An isoleucine, set on a strand amid lysines and arginines, was the most distinctive residue of this binding site. The target was an Rrf2 family transcriptional regulator from the candidate division Zixibacteria, and its partner was a 66-residue helical minibinder.

Target sequence: MLYSTACEYAIRAMAHLARQPKNKFSSLDEIVTHDGLRAPFMAKTLLQLVKQKLIISQKGPGGGFALARRPRKVTLLDIVRAIDGEPDFSRCAIGLAKCSSKMPCPLHETWLELRASIQKYLQTQTLDRLAEAVEKKLKYLKRSRKSRV

Starting binder: GEKDPRAFFERAYAEAKEEFGNQKNIDPEVLLINVLDDAEDEGFSPEEFEEIRKIMAERVAEEAAQ

The two are predicted to dock like this:
């Protein structure tokens, strides 16, 4: 598993927020209704994102959640760190011990390359690109539902 | 342009405050994060990043005294 179910919720919530007009706050209901997610789990996830300064919250009428950073400055790694903590890329592929060049695990070279690719992926996927991809997929699914008739 | 950390800070901070200016009690950490995001684009050194953090701390203290 690349990241937890909580991270999946966080990514979807932040992608939703990134597609909203500037300065618009989204309520919990708007976030979960749009994506069909479970509200109590999403509420916990949003509070963690607030704690980690990826989103801001505002109480009262017209309140809710909004991004705290520009989408192009938020990486997938930032979201993973906020929810799951720092990824441990030093673990052995089969769990024997920490990887070390002095005493490498059986899959050491292949595992180093895979870890580097995973880390690069997480570091280079930005929220603005993710939000664009989500928007395109939602438009495609909407057209596909109409075409089934 | 803005190679001087203090001159850069004044511009970037003003822009961040304008972006979040209609938020009640905006967390200074959010403002700092956005200033540092802009500083990253400018290519400041680690030492210059630390200077920007110090300038932000001064600004927060000054605004709290008002």
């Amino acid at each position: 598993m690349l990241y937890s179910t909580a991270c999946e919720y966080a990514i979807r919530a932040m992608a939703h927020l990134a597609r909203q007009p500037k300065n618009k706050f989204s309520s919990l209901d708007e976030i979960v209704t749009h994506d069909g997610l479970r509200a109590p789990f999403m509420a916990k996830t949003l509070l963690q994102l607030v704690k980690q300064k990826l989103i801001i919250s505002q109480k009262g009428p017209g309140g809710g959640f909004a991004l705290a950073r520009r989408p192009r400055k938020v990486t997938l790694l930032d979201i993973v760190r906020a929810i799951d903590g720092e990824p441990d890329f030093s673990r052995c592929a089969i769990g024997l011990a920490k990887c070390s060049s002095k005493m490498p695990c059986p899959l050491h070279e292949t595992w180093l390359e895979l870890r580097a690719s995973i880390q690069k992926y997480l570091q280079t996927q930005t929220l603005d690109r993710l939000a664009e991809a989500v928007e395109k997929k939602l438009k495609y699914l909407k057209r596909s539902r109409k075409s089934r008739v | 342009g803005e190679k001087d950390p203090r001159a850069f800070f004044e511009r970037a901070y003003a822009e961040a405050k304008e972006e979040f200016g209609n938020q009640k009690n905006i967390d200074p950490e959010v403002l700092l994060i956005n200033v540092l995001d802009d500083a990253e684009d400018e290519g400041f050194s680690p030492e210059e990043f630390e200077e920007i953090r110090k300038i932000m701390a001064e600004r927060v203290a000054e605004e709290a005294a008002q």

Every structure and every shift in binding came from computation, not experiment. Each step made one or more swaps in the reference, meaning the best binder so far, which at first was the starting design.

## Step 1: Positions 19, 22 and 41

As a result of Glu19Gln, Asn22Gln and Asp41Leu, predicted affinity fell sharply. The binder's Glu19 had formed a salt bridge with target Arg70, and its Asp41 with target Arg72 and Lys73. Their neutral replacements only rested against target Lys22 and Arg72, respectively, while Gln22 made no lasting contact. Lost charge pairing was the likely cost, though no single swap could be blamed.

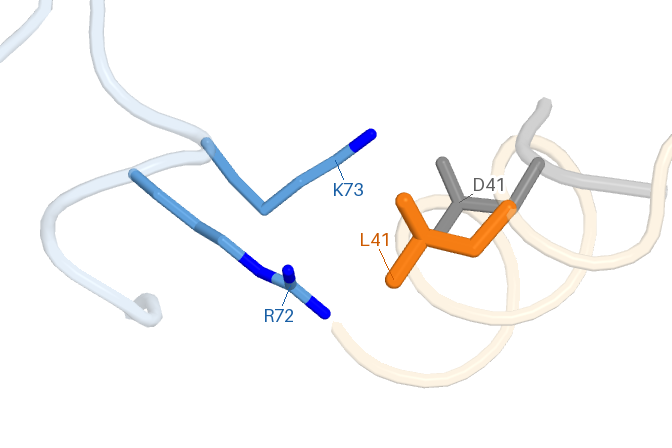
Asp41Leu beside target Arg72 and Lys73, with the old side chain gray, the new one orange and target residues blue. In every panel, a dashed line is a polar contact in that particular model; some don't hold up in repeat predictions, and the text doesn't count them.

## Step 2: Position 41

Against the reference, Asp41His was predicted to give a poorer binder. Histidine, usually uncharged, merely grazed target Lys73 where aspartate had paired with both it and Arg72. The binder's Glu40 also lost its bridge to that lysine, and its Phe20 shifted from target Ile56 to Arg69 and Arg70. This basic patch seemed to prefer an acid at position 41.

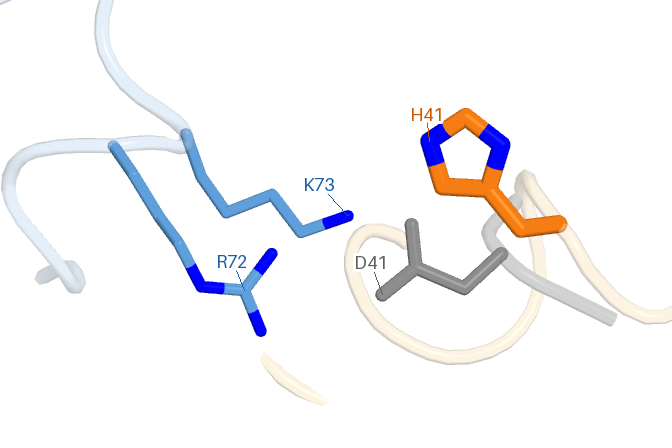
Asp41His with target Arg72 and Lys73.

## Step 3: Position 40

Glu40Tyr rendered the binder less potent in the prediction. A salt bridge with target Lys73 gave way to a glancing touch, and the binder's Phe20 moved from target Ile56 to Arg69. Either the local loss or the distant shift could have been responsible.

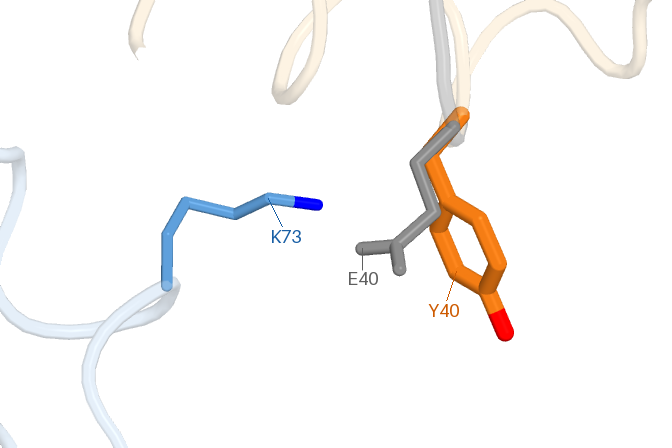
Glu40Tyr near target Lys73.

## Step 4: Positions 20, 30 and 37

Adding Phe20Ile, Val30Phe and Asp37Leu was expected to make binding much weaker. In the reference, Phe20 and Val30 both lay against target Ile56, and the binder's Asp37 paired with target Arg69. The variant could not be placed reliably, so crowding at position 30 and the missing charge remained only possible causes.

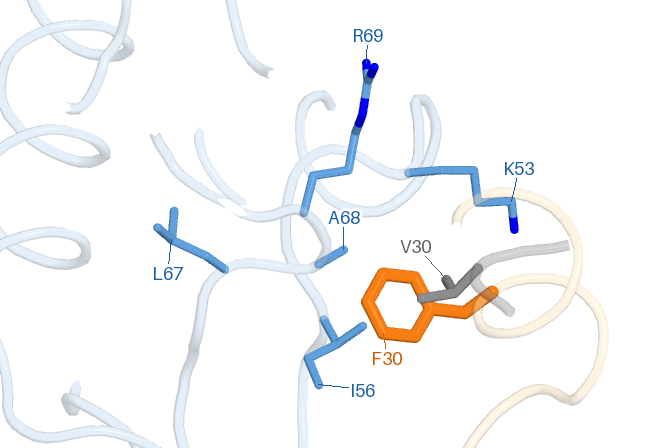
Val30Phe, overlaid on the earlier design's pose, among target Lys53, Ile56, Ala68 and Arg69.

## Step 5: Positions 22, 40 and 41

Within the binder, Asn22Tyr, Glu40Ala and Asp41Ser lowered the computed affinity. The tyrosine settled against target Asn23 and Phe25, whereas asparagine had only brushed target Gln58. However, the salt bridges from positions 40 and 41 vanished, and the binder's Phe20 left target Ile56. The new packing apparently did not repay those losses.

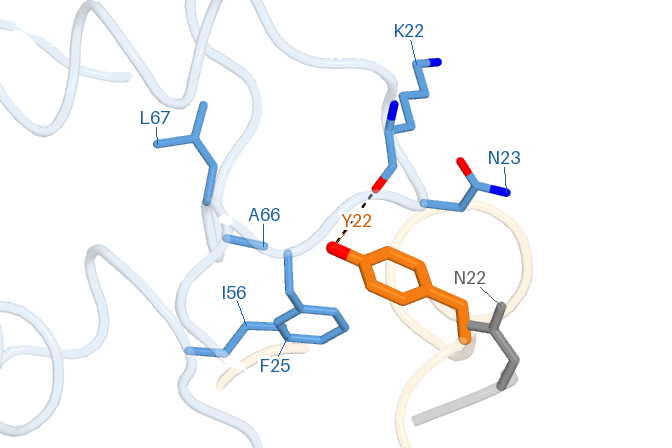
Asn22Tyr with target Lys22, Asn23, Phe25 and Ile56.

## Step 6: Positions 23, 30 and 38

For Gln23Trp, Val30Trp and Asp38Ser, the prediction was severely impaired binding. The binder's Val30 had nestled among target Lys53, Ile56 and Ala68, and its Asp38 had paired with target Arg70. No trustworthy arrangement emerged for the variant; the bulky rings may not have fitted, and an acid was gone too. The starting design remained the reference.

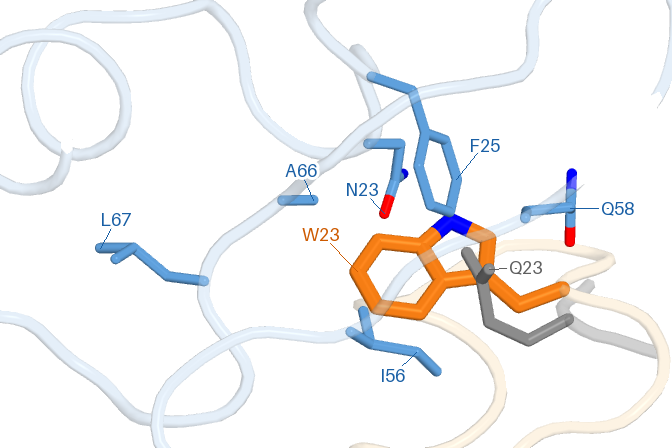
Gln23Trp with target Asn23, Phe25, Ile56 and Gln58.

## Step 7: Position 23

As a result of Gln23Ala, predicted affinity rose. Alanine, like glutamine, only skimmed target Phe25, Ile56 and Gln58. The gains appeared nearby: the backbone of binder Lys24 hydrogen-bonded to target Gln58, and binder Ile26 met target Ile56. A smaller side chain plausibly let the whole loop sit more snugly. This design became the reference.

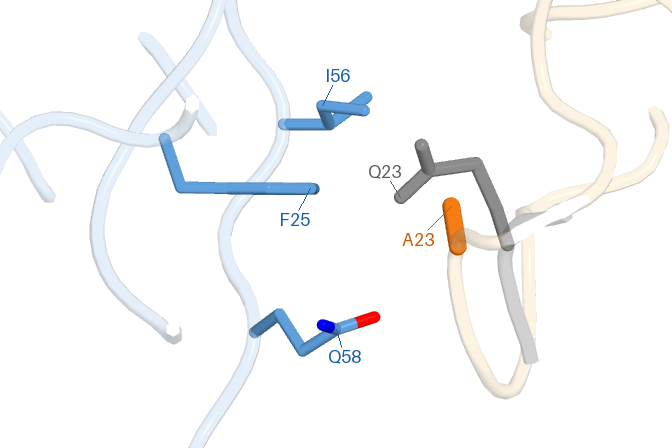
Gln23Ala with target Phe25, Ile56 and Gln58.

## Step 8: Positions 19, 21 and 49

Against the new reference, Glu19Asp, Gly21Lys and Phe49Lys were predicted to give a better binder. Asp19 kept the salt bridges that glutamate by then made with target Lys22 and Arg70. Lys21 reached target Asn23, where glycine had offered no steady contact, and position 49 stayed out of the interface. The gain came even though binder Glu40 lost its bridge to target Lys73. No swap was isolated, and all three were carried into the reference.

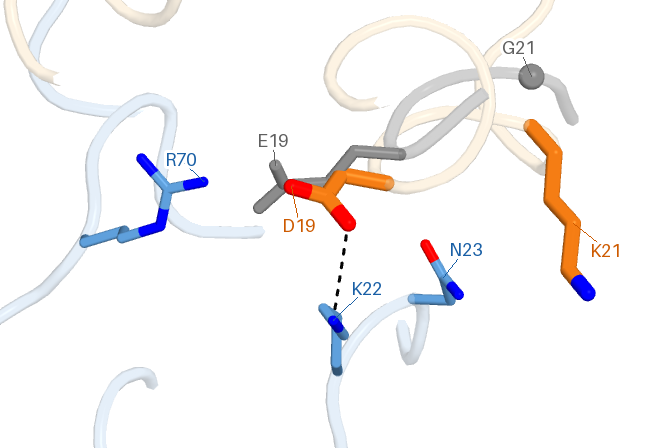
Glu19Asp and Gly21Lys with target Lys22, Asn23 and Arg70.

## Step 9: Position 24

Lys24Arg left the modelled binder about equally potent. Arginine preserved the backbone hydrogen bond and packing with target Gln58, and added hydrogen bonds to the target backbone at Lys59 and Pro61. Such bonds compete with water, which might explain why they brought no clear benefit. Lysine was retained.

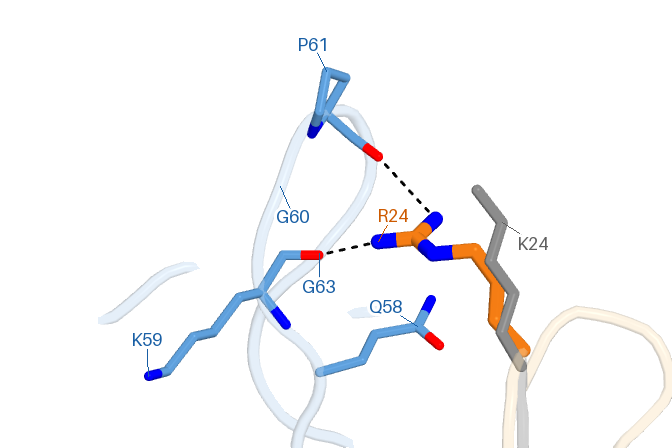
Lys24Arg with target Gln58, Lys59 and Pro61.

## Step 10: Position 34

Adding Asn34Leu was expected to weaken binding greatly. The asparagine had hydrogen-bonded to the backbone of target Ala68, and with leucine the binder found no dependable placement. Leucine is similar in size but its side chain cannot hydrogen-bond, which suggested that this polar link helped to position the second helix.

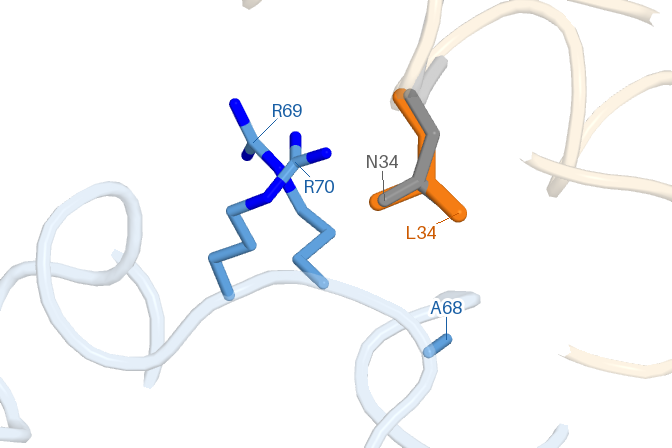
Asn34Leu, overlaid on the earlier design's pose, beside target Ala68, Arg69 and Arg70.

## Step 11: Positions 20, 23 and 33

Together, Phe20Leu, Ala23Trp and Ile33Glu cut the computed affinity steeply. Tryptophan made fuller contact than alanine with target Phe25, Ile56 and Gln58, and bonded to the backbone of target Ser57. Yet Leu20 scarcely reached target Ile56, binder Ile26 let go of it, and Glu33 lost the isoleucine's packing against target Lys53 and Arg69. The hydrophobic losses probably outweighed the additions, and an acid placed beside basic residues had not produced a salt bridge.

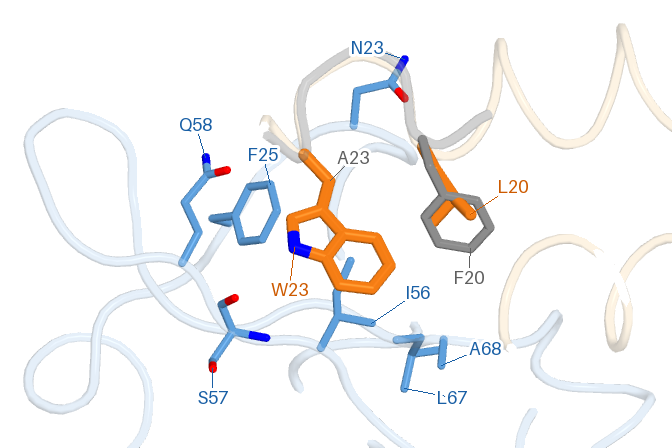
Ala23Trp and Phe20Leu with target Phe25, Ile56, Ser57, Gln58 and Ala68.

## Step 12: Position 22

For Asn22Gly, the prediction was essentially unaltered binding. Hydrogen bonds to target Gln58 and the backbone of target Asn23 faded to light touches, and binder Lys21 lost its packing. The contacts did not explain why this cost so little. The reference kept asparagine.

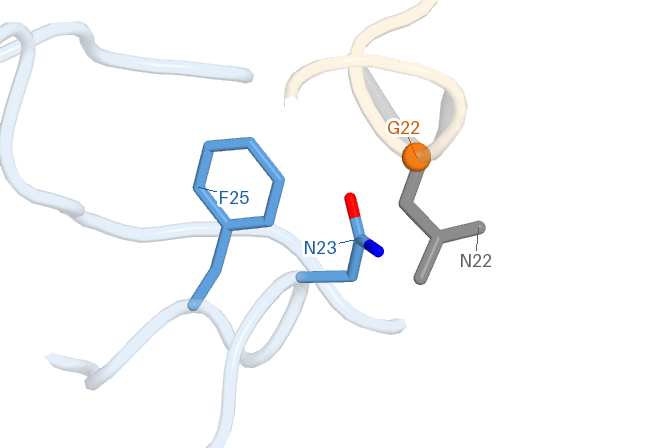
Asn22Gly near target Asn23 and Phe25.

## Step 13: Position 24

With Lys24Gln, predicted affinity held roughly level, and the swap was not kept. Glutamine lay against target Gln58 and made the same backbone hydrogen bond as lysine. Because that bond used the binder's main chain, the positive charge was presumably dispensable.

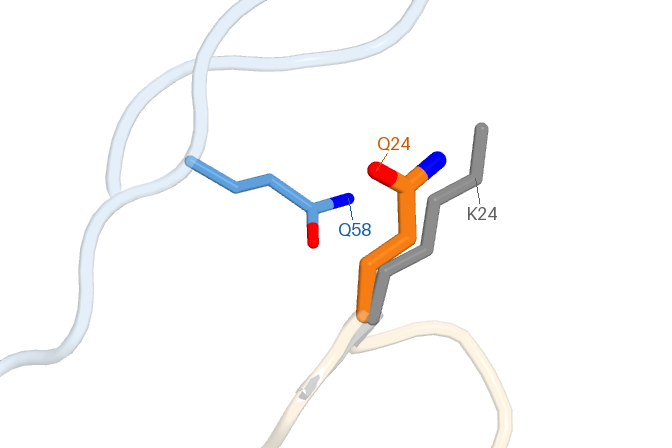
Lys24Gln beside target Gln58.

## Step 14: Positions 18, 20 and 24

Against the reference, Glu18Gln, Phe20Leu and Lys24Tyr were predicted to give a far poorer binder. Position 18 had little contact to lose, but Leu20 again failed to reproduce phenylalanine's packing against target Ile56 and Ala68. The backbone bond from position 24 moved from target Gln58 to Ser57. Binder Ala23, Asp27 and Val30 gained packing, while its Asp19 lost the bridge to target Arg70 and its loop released target Asn23. A less favorable seating seemed likely, though its cause was not isolated.

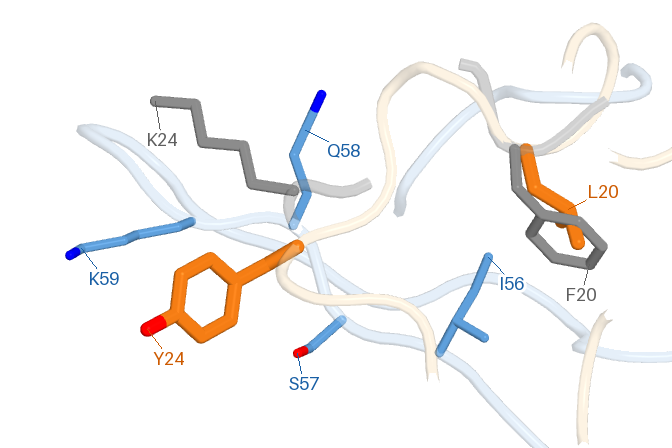
Lys24Tyr and Phe20Leu, with the old binder overlaid on the new pose, beside target Ile56, Ser57, Gln58 and Lys59.

## Step 15: Position 33

Ile33Trp rendered the modelled binder much less potent. Isoleucine had touched both Lys53 and Arg69 of the target, whereas tryptophan kept only the arginine. Binder Asn34 gained contacts with target Arg70, and binder Glu40 regained its bridge to target Lys73, but these did not compensate. The large ring may have disturbed the fit of the helix.

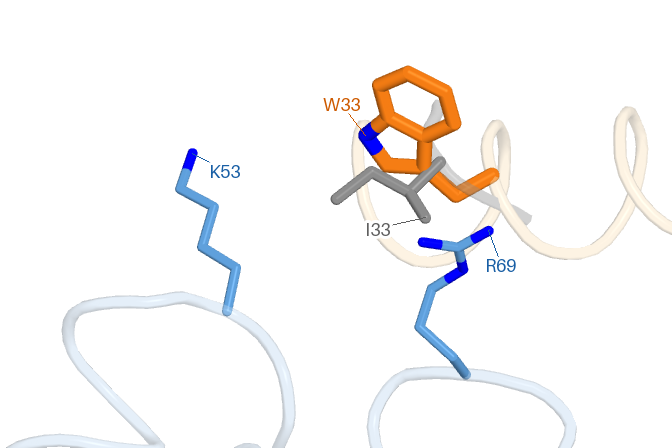
Ile33Trp with target Lys53 and Arg69.

## Step 16: Position 40

Adding Glu40Asp was expected to make little difference to binding. In this reference the glutamate only grazed target Lys73, so the shorter acid, which made no steady contact, probably had little to forfeit. Glutamate stayed.

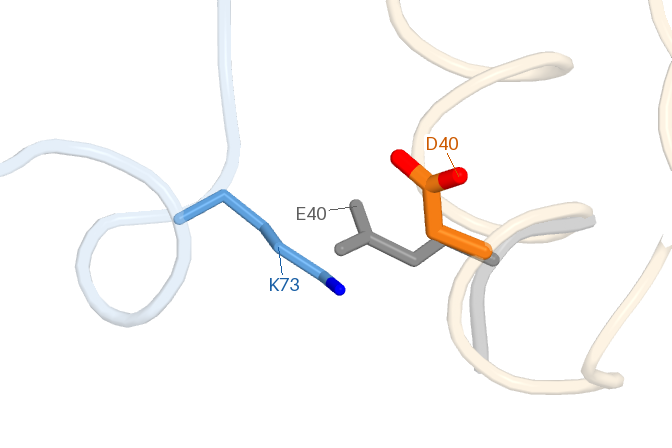
Glu40Asp near target Lys73.

## What the target wanted

The best design came from step 8. It carried Glu19Asp, Gly21Lys, Gln23Ala and Phe49Lys, and was predicted to bind far better than the start, with a confidently modelled interface.

Final binder: GEKDPRAFFERAYAEAKEDFKNAKNIDPEVLLINVLDDAEDEGFSPEEKEEIRKIMAERVAEEAAQ

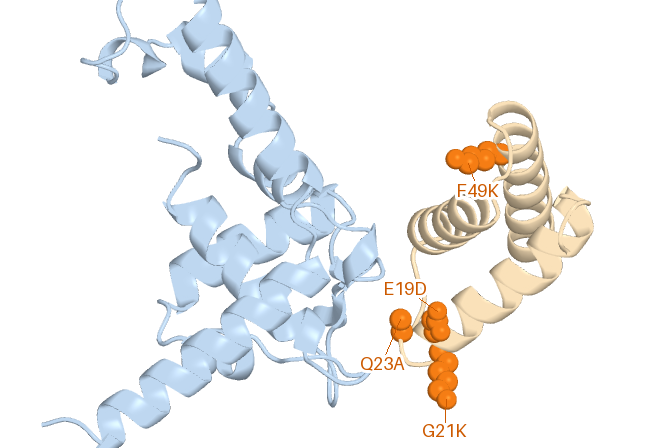
The final complex, with the target pale blue, the binder pale orange and side chains that differ from the start as orange spheres.

The predictions favored a hydrophobic center bordered by acids. Binder Phe20, Ile26 and Val30 covered target Ile56, binder Ile33 lay against target Lys53 and Arg69, and binder Asn34 supplied a polar link to the backbone of target Ala68. Aspartates at binder positions 19, 27, 37, 38 and 41 paired with the surrounding lysines and arginines. In the binder's loop, a small residue was favored at 23, while 22 tolerated glycine and 24 accepted lysine, arginine or glutamine. Position 40 took either acid.

Single swaps argued against leucine at 34 and tryptophan at 33 most strongly, and also against histidine at 41 and tyrosine at 40. Combined swaps suggested, less certainly, that the predictions also disfavored shrinking Phe20, enlarging Val30 or removing several acids at once.